# Side-chain swaps in a minibinder against the phosphocarrier protein HPr

The starting design is a helical minibinder of 66 residues, modelled with its first two helices lying against the phosphocarrier protein HPr from Eubacteriales. All structures and binding effects described here are computed, not measured, and may be mistaken.

Target sequence: MVKQEIVVNNQSGLHARPANEFVKMAAHYPCKVTLAKGSKNYNGKSIVSVLSACVKCGSSIEIVCDGEQEEEALRDLVQAVKSGLGE

Starting binder sequence: SSPAEIIARLLIEAVLVADDPEEQLRRVRPDIEEFARENGDPELIRRLFKALRKAAAEVARRRRAS

The predicted pose of the binder on its target:
Amino acid sequence: MVKQEIVVNNQSGLHARPANEFVKMAAHYPCKVTLAKGSKNYNGKSIVSVLSACVKCGSSIEIVCDGEQEEEALRDLVQAVKSGLGE
Amino acid sequence: SSPAEIIARLLIEAVLVADDPEEQLRRVRPDIEEFARENGDPELIRRLFKALRKAAAEVARRRRAS
């Protein structure tokens, strides 16, 4: 299990196209992907779950990857968020 | 607006901007089924699926017309 905390800085946060991109990338990997915000955990492979987290610009989240390819998944997801998820 | 209505609007928007809306509909089906169980509002969820299919069909129609 690997994890990293990150601030989401793109204008839409994890909504619309950025949410689609995050979920699509997470689904590429076989490991479990969890998005932690506040005291709650969300399934990073579920668009409904990611949208329910209500991650807006400026939010701090933790990405948790657990399983096969967990280090690659975490690195790619963190880099995608840092790059603005297409925004 | 209720939490379910807010999620419905956000999800429709995500489908409208998706690169592959049909794939998105396939991925979201188990999540919507679980969401429906937790919220106990089958009419809203039924309307959500209908709206999502219309949004995906609209994207496909626009791409064929271009």

On binder helix 1, I7, L10 and L11 together cover target H15, I47, L51 and S52. Binder E13 and V17 rest against target A16, V17 also meets target R17, and the backbone of binder A14 hydrogen-bonds to target N20. In the following loop, binder D19 forms salt bridges with target R17 and K24 but lies near the like-charged target E21. On helix 2, binder Q24 and D31 hydrogen-bond to target N20 and S46, respectively, while binder V28 meets target I47, and binder D31 and F35 lean on target V48.

Each variant is made from, and compared with, the best design so far, called the parent sequence.

## F35V

With F35V, the predicted association with the target deteriorates sharply. Binder F35 on helix 2 lies against target V48, whereas the valine variant has no reliably modelled position on the target. Valine may be too short to cover this hydrophobic side chain. The parent sequence stands.

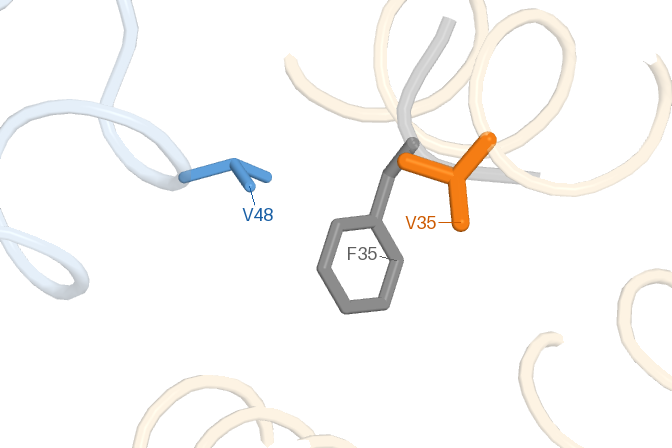
Binder F35V beside target V48, with the old side chain gray, the new one orange and target residues blue. In every panel, a dashed line is a polar contact in that particular model; the discussion ignores those that don't recur across predictions.

## R27N and V28I

R27N and V28I together leave predicted affinity about as it is. On helix 2, binder R27 only grazes target A27, and asparagine makes no lasting contact. Isoleucine at binder position 28 meets target I47 just as valine does, so the extra carbon appears to add little. Neither swap is kept.

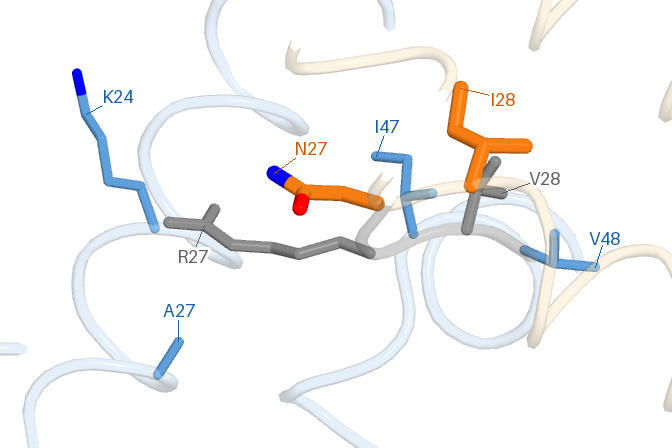
Binder V28I and R27N with target K24, A27, I47 and V48.

## I7V and D31E

The computed effect of I7V with D31E on binding is favorable. On helix 1, the smaller binder V7 keeps target S52 but loses L51. On helix 2, binder E31 retains the aspartate's contacts with target S46 and V48 and adds a hydrogen bond to the V48 backbone. Glutamate's longer reach is a plausible cause, although the swaps are not tested separately. Both enter the parent sequence.

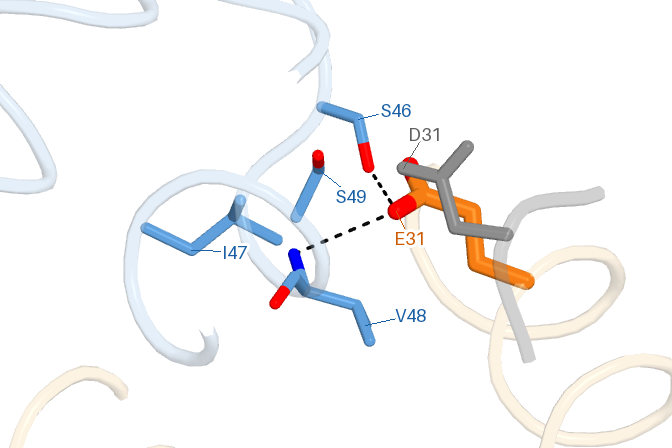
Binder D31E with target S46, I47, V48 and S49.

## D19E and E31K

For the variant carrying D19E and E31K, the predicted result is a large loss of binding relative to the parent sequence. Binder loop residue D19 pairs with target R17, and binder E31 hydrogen-bonds to target S46 and the V48 backbone. After the swaps, no dependable complex emerges. Lysine cannot accept hydrogen bonds as a carboxylate does, which may matter, but D19E could also contribute. Both are dropped.

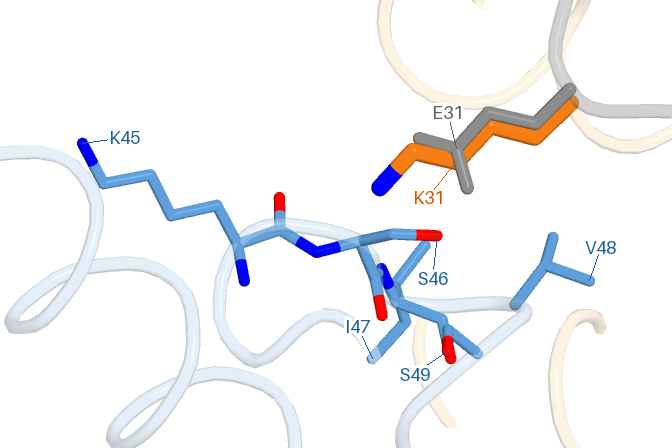
Binder E31K, laid onto the earlier design's pose, with target K45 through S49.

## D19G and F35K

When the binder takes D19G and F35K, its predicted affinity falls steeply, and its placement becomes uncertain. Glycine removes the loop carboxylate that pairs with target R17. Lysine puts a charge where binder F35, in this parent sequence, lightly brushes the nonpolar target V48. Either change could be costly, and neither is retained.

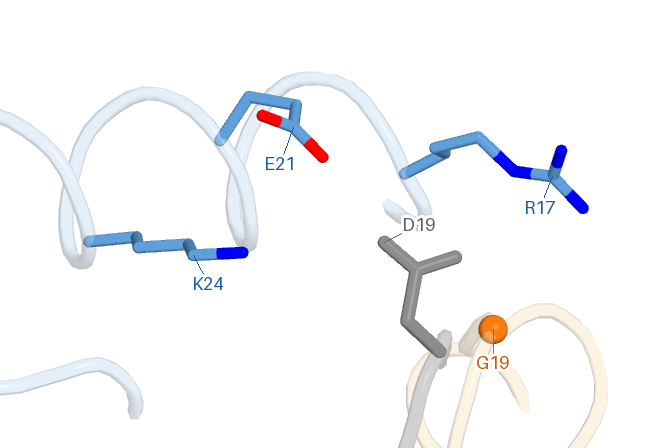
Binder D19G with target R17, E21 and K24.

## L11W and E31A

With L11W and E31A, the modelled association becomes much weaker. In the parent sequence, binder L11 on helix 1 sits against target I47 and L51, and binder E31 bonds to target S46 and V48. The variant cannot be placed with confidence. Tryptophan may crowd the hydrophobic patch, while alanine offers no side-chain hydrogen bonds. The pair is discarded.

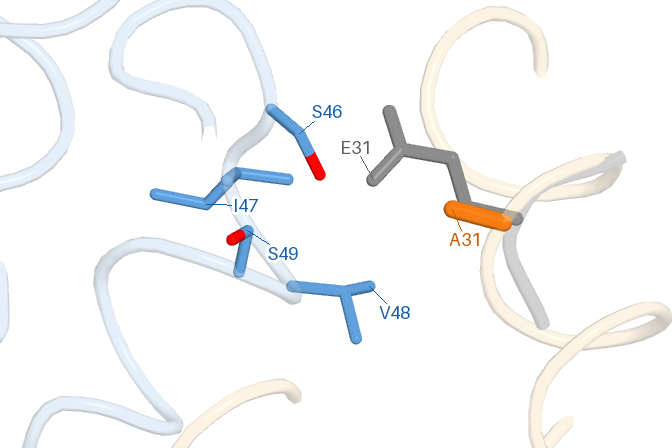
Binder E31A, overlaid on the earlier design's pose, with target S46 through S49.

## D41S and F49R

D41S and F49R together greatly improve predicted affinity. Neither binder position, 41 in a loop or 49 on helix 3, steadily touches the target before or after. Elsewhere, binder A14, I32 and F35 gain contacts with target I47, V48 and S52, respectively. Binder L11 and V28 lose target I47, and binder D19 loses its salt bridge to target R17. The helices may settle differently, but no direct contact of either swap explains the gain. Both are carried forward.

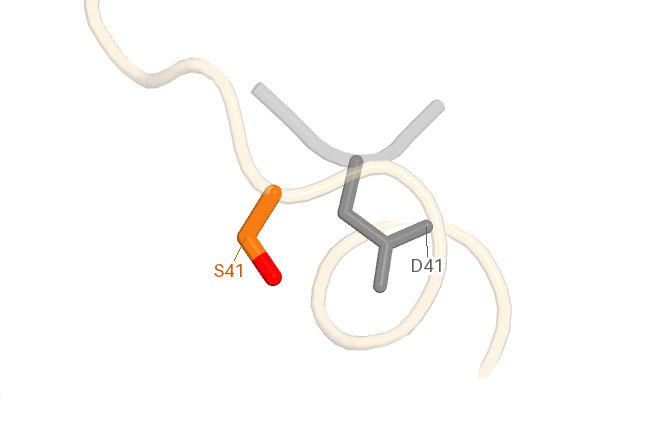
Binder D41S, with the old binder laid onto the new pose and no target residue near enough to draw.

## A14D and L48M

The predicted effect of A14D with L48M on binding is strongly detrimental. On helix 1, binder D14 still bonds to target N20 and touches I47, and now also meets L51. On helix 3, binder M48 presses on target V48, which leucine only skims. Binder L10 loses target L51, and binder D19 trades target K24 for R17. Placing a carboxylate against nonpolar side chains is a likely cost, though it is not isolated here. Neither swap is kept.

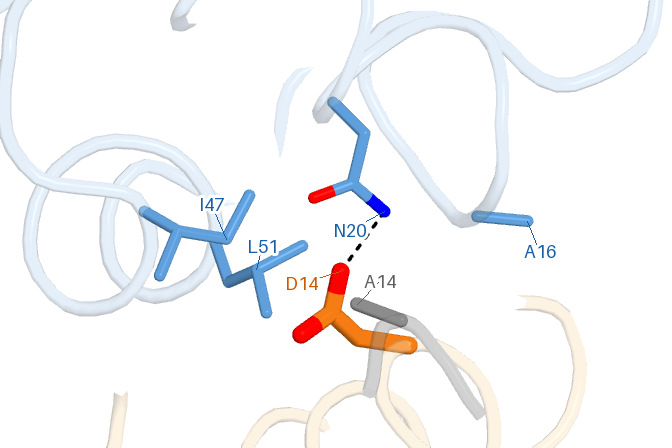
Binder A14D with target A16, N20, I47 and L51.

## E13S and F35H

The variant with E13S and F35H shows a loss of computed binding relative to the parent sequence. On helix 1, binder S13 scarcely reaches target A16, against which glutamate rests. Binder H35 keeps target V48 and replaces packing against target S52 with a hydrogen bond. Reduced coverage at either site could account for the loss, and the parent sequence stays.

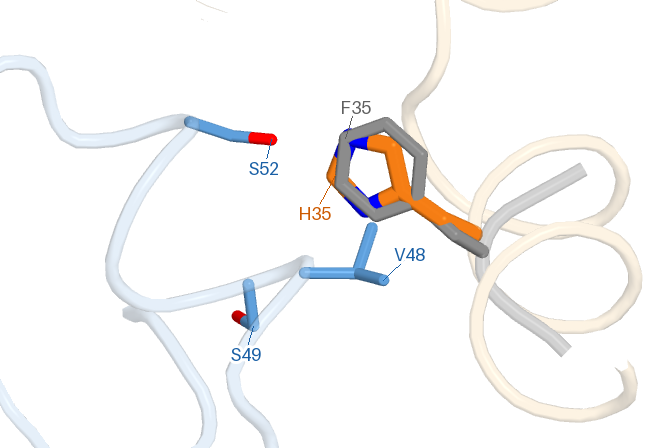
Binder F35H with target V48, S49 and S52.

## V7L

Through V7L, the binder's predicted affinity rises. Valine and leucine at this helix 1 position both contact target L51 and S52, and binder I32 loses target V48, so new partners do not explain the result. The longer leucine may fill the same space more snugly, and it generally suits a helix better than valine does. L7 joins the parent sequence.

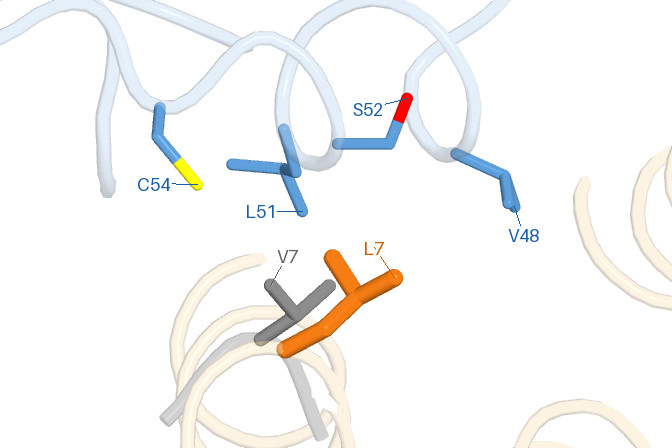
Binder V7L with target V48, L51, S52 and C54.

## A14L and Q24R

With A14L and Q24R, the predicted association deteriorates severely. Binder A14, through its backbone, and binder Q24 both hydrogen-bond to target N20, and A14 also touches target I47. The variant yields no trustworthy bound arrangement. Two larger side chains may overfill the space around target N20, and both are set aside.

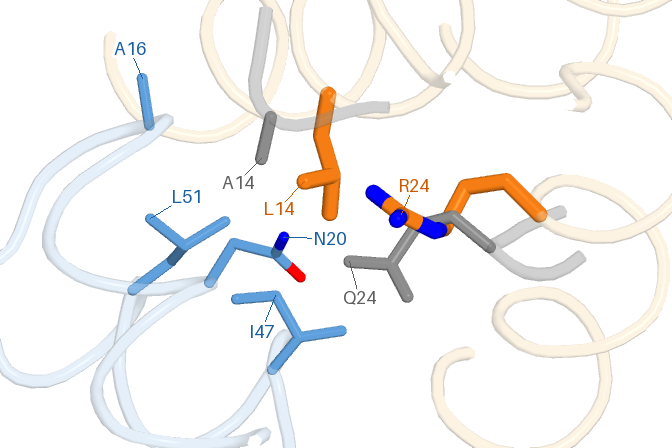
Binder A14L and Q24R with target A16, N20, I47 and L51.

## P3E

P3E leaves expected affinity essentially unchanged. Binder position 3, at the start of helix 1, has no persistent target contact as either proline or glutamate, which fits the lack of effect. The swap is not adopted.

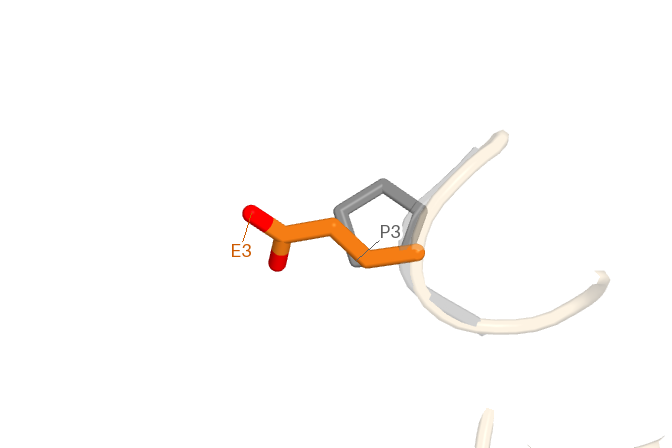
Binder P3E, with no target residue close enough to show.

## E31H

The modelled effect of E31H on binding is about neutral. Binder E31 here hydrogen-bonds to target S46 and the backbones of I47 and V48. Histidine stays against target S46 but bonds to the target K45 backbone instead. Binder E34 also gains a hydrogen bond to target N43, and binder F35 reaches target S49. The new contacts may offset those lost. E31 remains.

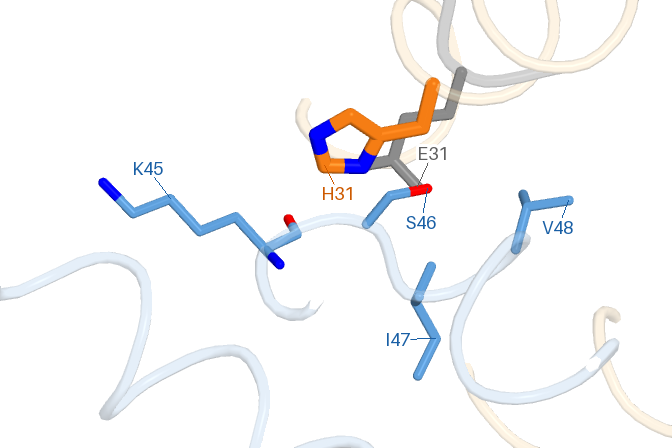
Binder E31H with target K45, S46, I47 and V48.

## G40D and R47S

For G40D with R47S, predicted binding is on a par with the parent sequence. Binder positions 40, in a loop, and 47, on helix 3, form no stable contact with the target in either design. Neither swap is carried forward.

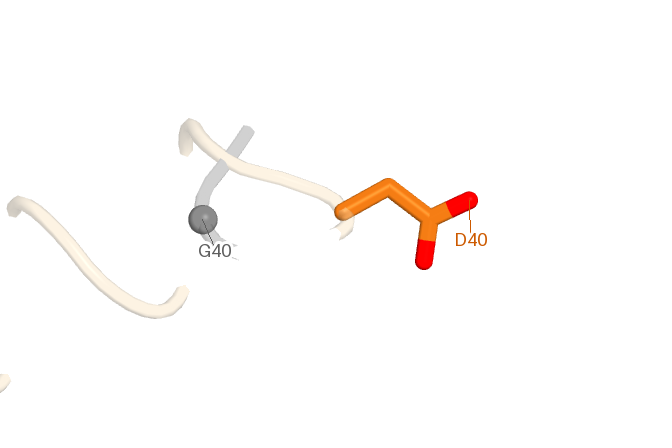
Binder G40D, with the old binder overlaid on the new pose and no target residue within drawing range.

## A18L

When the binder is modified by A18L, its computed affinity drops sharply. This loop alanine hardly touches target N20, whereas leucine lies against it. Binder D19 is no longer close to the like-charged target E21, but binder E31 loses its packing against target V48. A bulky nonpolar group beside the polar N20 may push the binder out of position. Alanine stays.

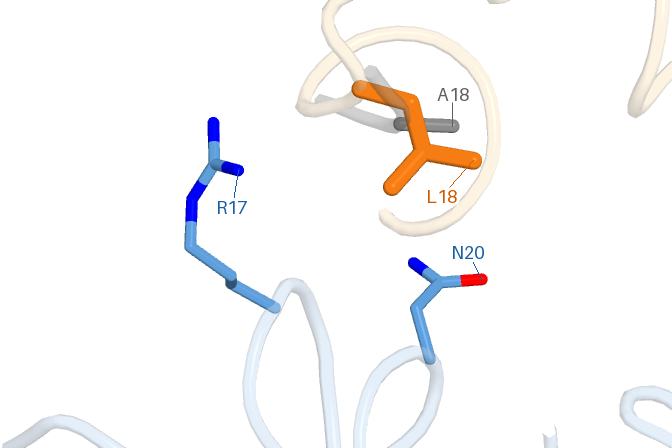
Binder A18L with target R17 and N20.

## F35H

With F35H alone, the predicted association holds. Binder H35 keeps target V48 but gives up S52, and binder V17 loses a backbone hydrogen bond to target R17. A smaller ring appears sufficient. This points to E13S in the earlier paired loss, although that variant had valine at binder position 7. The parent sequence keeps F35.

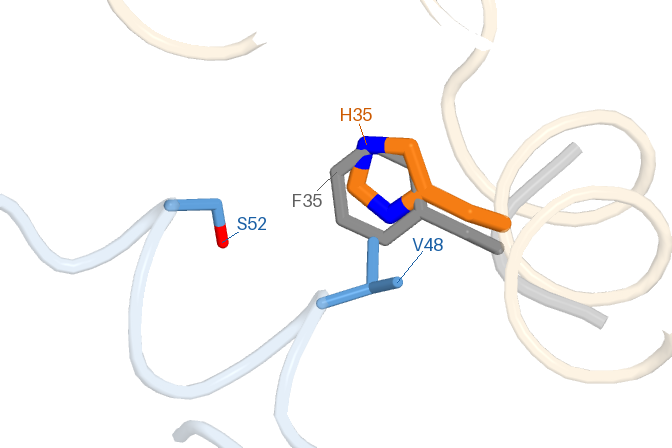
Binder F35H with target V48 and S52.

## L7F and F35V

L7F and F35V together greatly weaken predicted affinity. Binder F7 adds target V48 to its contacts with L51 and S52, while binder V35 barely reaches V48. Binder L10 loses target L51, and binder V17 loses its backbone bond to target R17. F35V was damaging alone in the starting design and may suffice here, so the role of L7F is unresolved. Both are dropped.

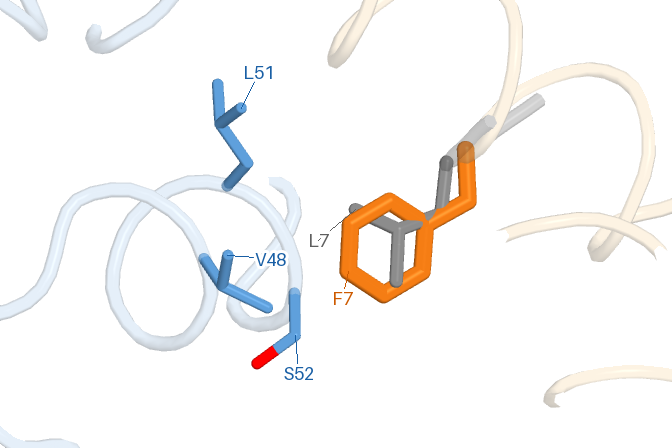
Binder L7F with target V48, L51 and S52.

## L48F

The predicted effect of L48F on binding is detrimental. From helix 3, binder F48 makes firm contact with target V48, which leucine only brushes. However, binder L7 and L10 both lose target L51, and L7 picks up target C54. The ring seems to gain its contact by displacing helix 1. The swap is not kept.

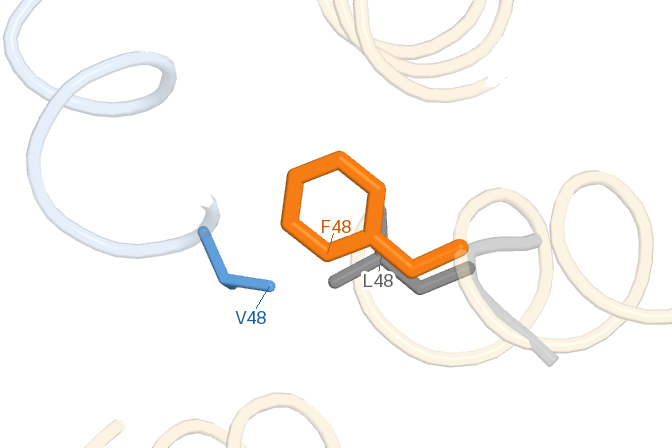
Binder L48F beside target V48.

## The design with I7L, D31E, D41S and F49R

The best design overall carries I7L (by way of valine), D31E, D41S and F49R. It is predicted to bind far better than the starting design, and its interface is modelled with confidence.

Final binder sequence: SSPAEILARLLIEAVLVADDPEEQLRRVRPEIEEFARENGSPELIRRLRKALRKAAAEVARRRRAS

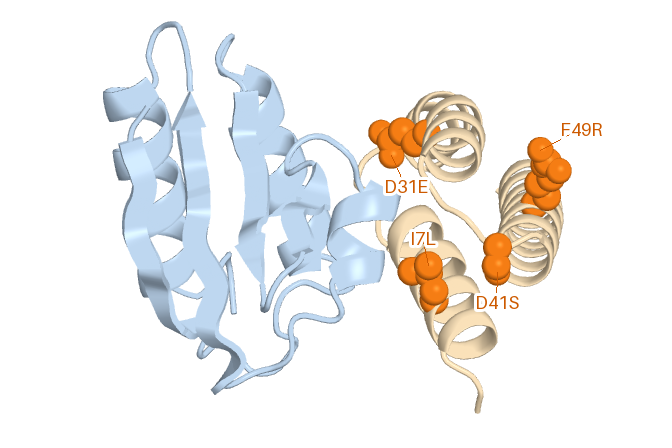
The whole final complex, with the target pale blue, the binder pale orange and side chains that differ from the start as orange spheres.

The predictions favor a binder that covers the hydrophobic target residues I47, V48 and L51 without crowding them. Leucines at binder positions 7, 10 and 11 gather on target L51, and every variant seen to lose the L10 contact fares worse. Binder position 35 favors a ring against target V48, either phenylalanine or histidine, and valine should be avoided there.

Among the polar contacts, binder position 31 favors a side chain that can hydrogen-bond to the target backbone around S46. Glutamate and histidine perform similarly, while lysine and alanine appear only in strongly disfavored pairs. Near target N20, the predictions favor keeping small alanines at binder positions 14 and 18, together with Q24, and keeping binder E13 and V17 against target A16.

Added bulk at binder positions 18 and 48 is disfavored even though it creates contacts. Positions off the interface also deserve attention: some swaps there change nothing, but binder S41 and R49 together bring the largest predicted gain without steadily touching the target.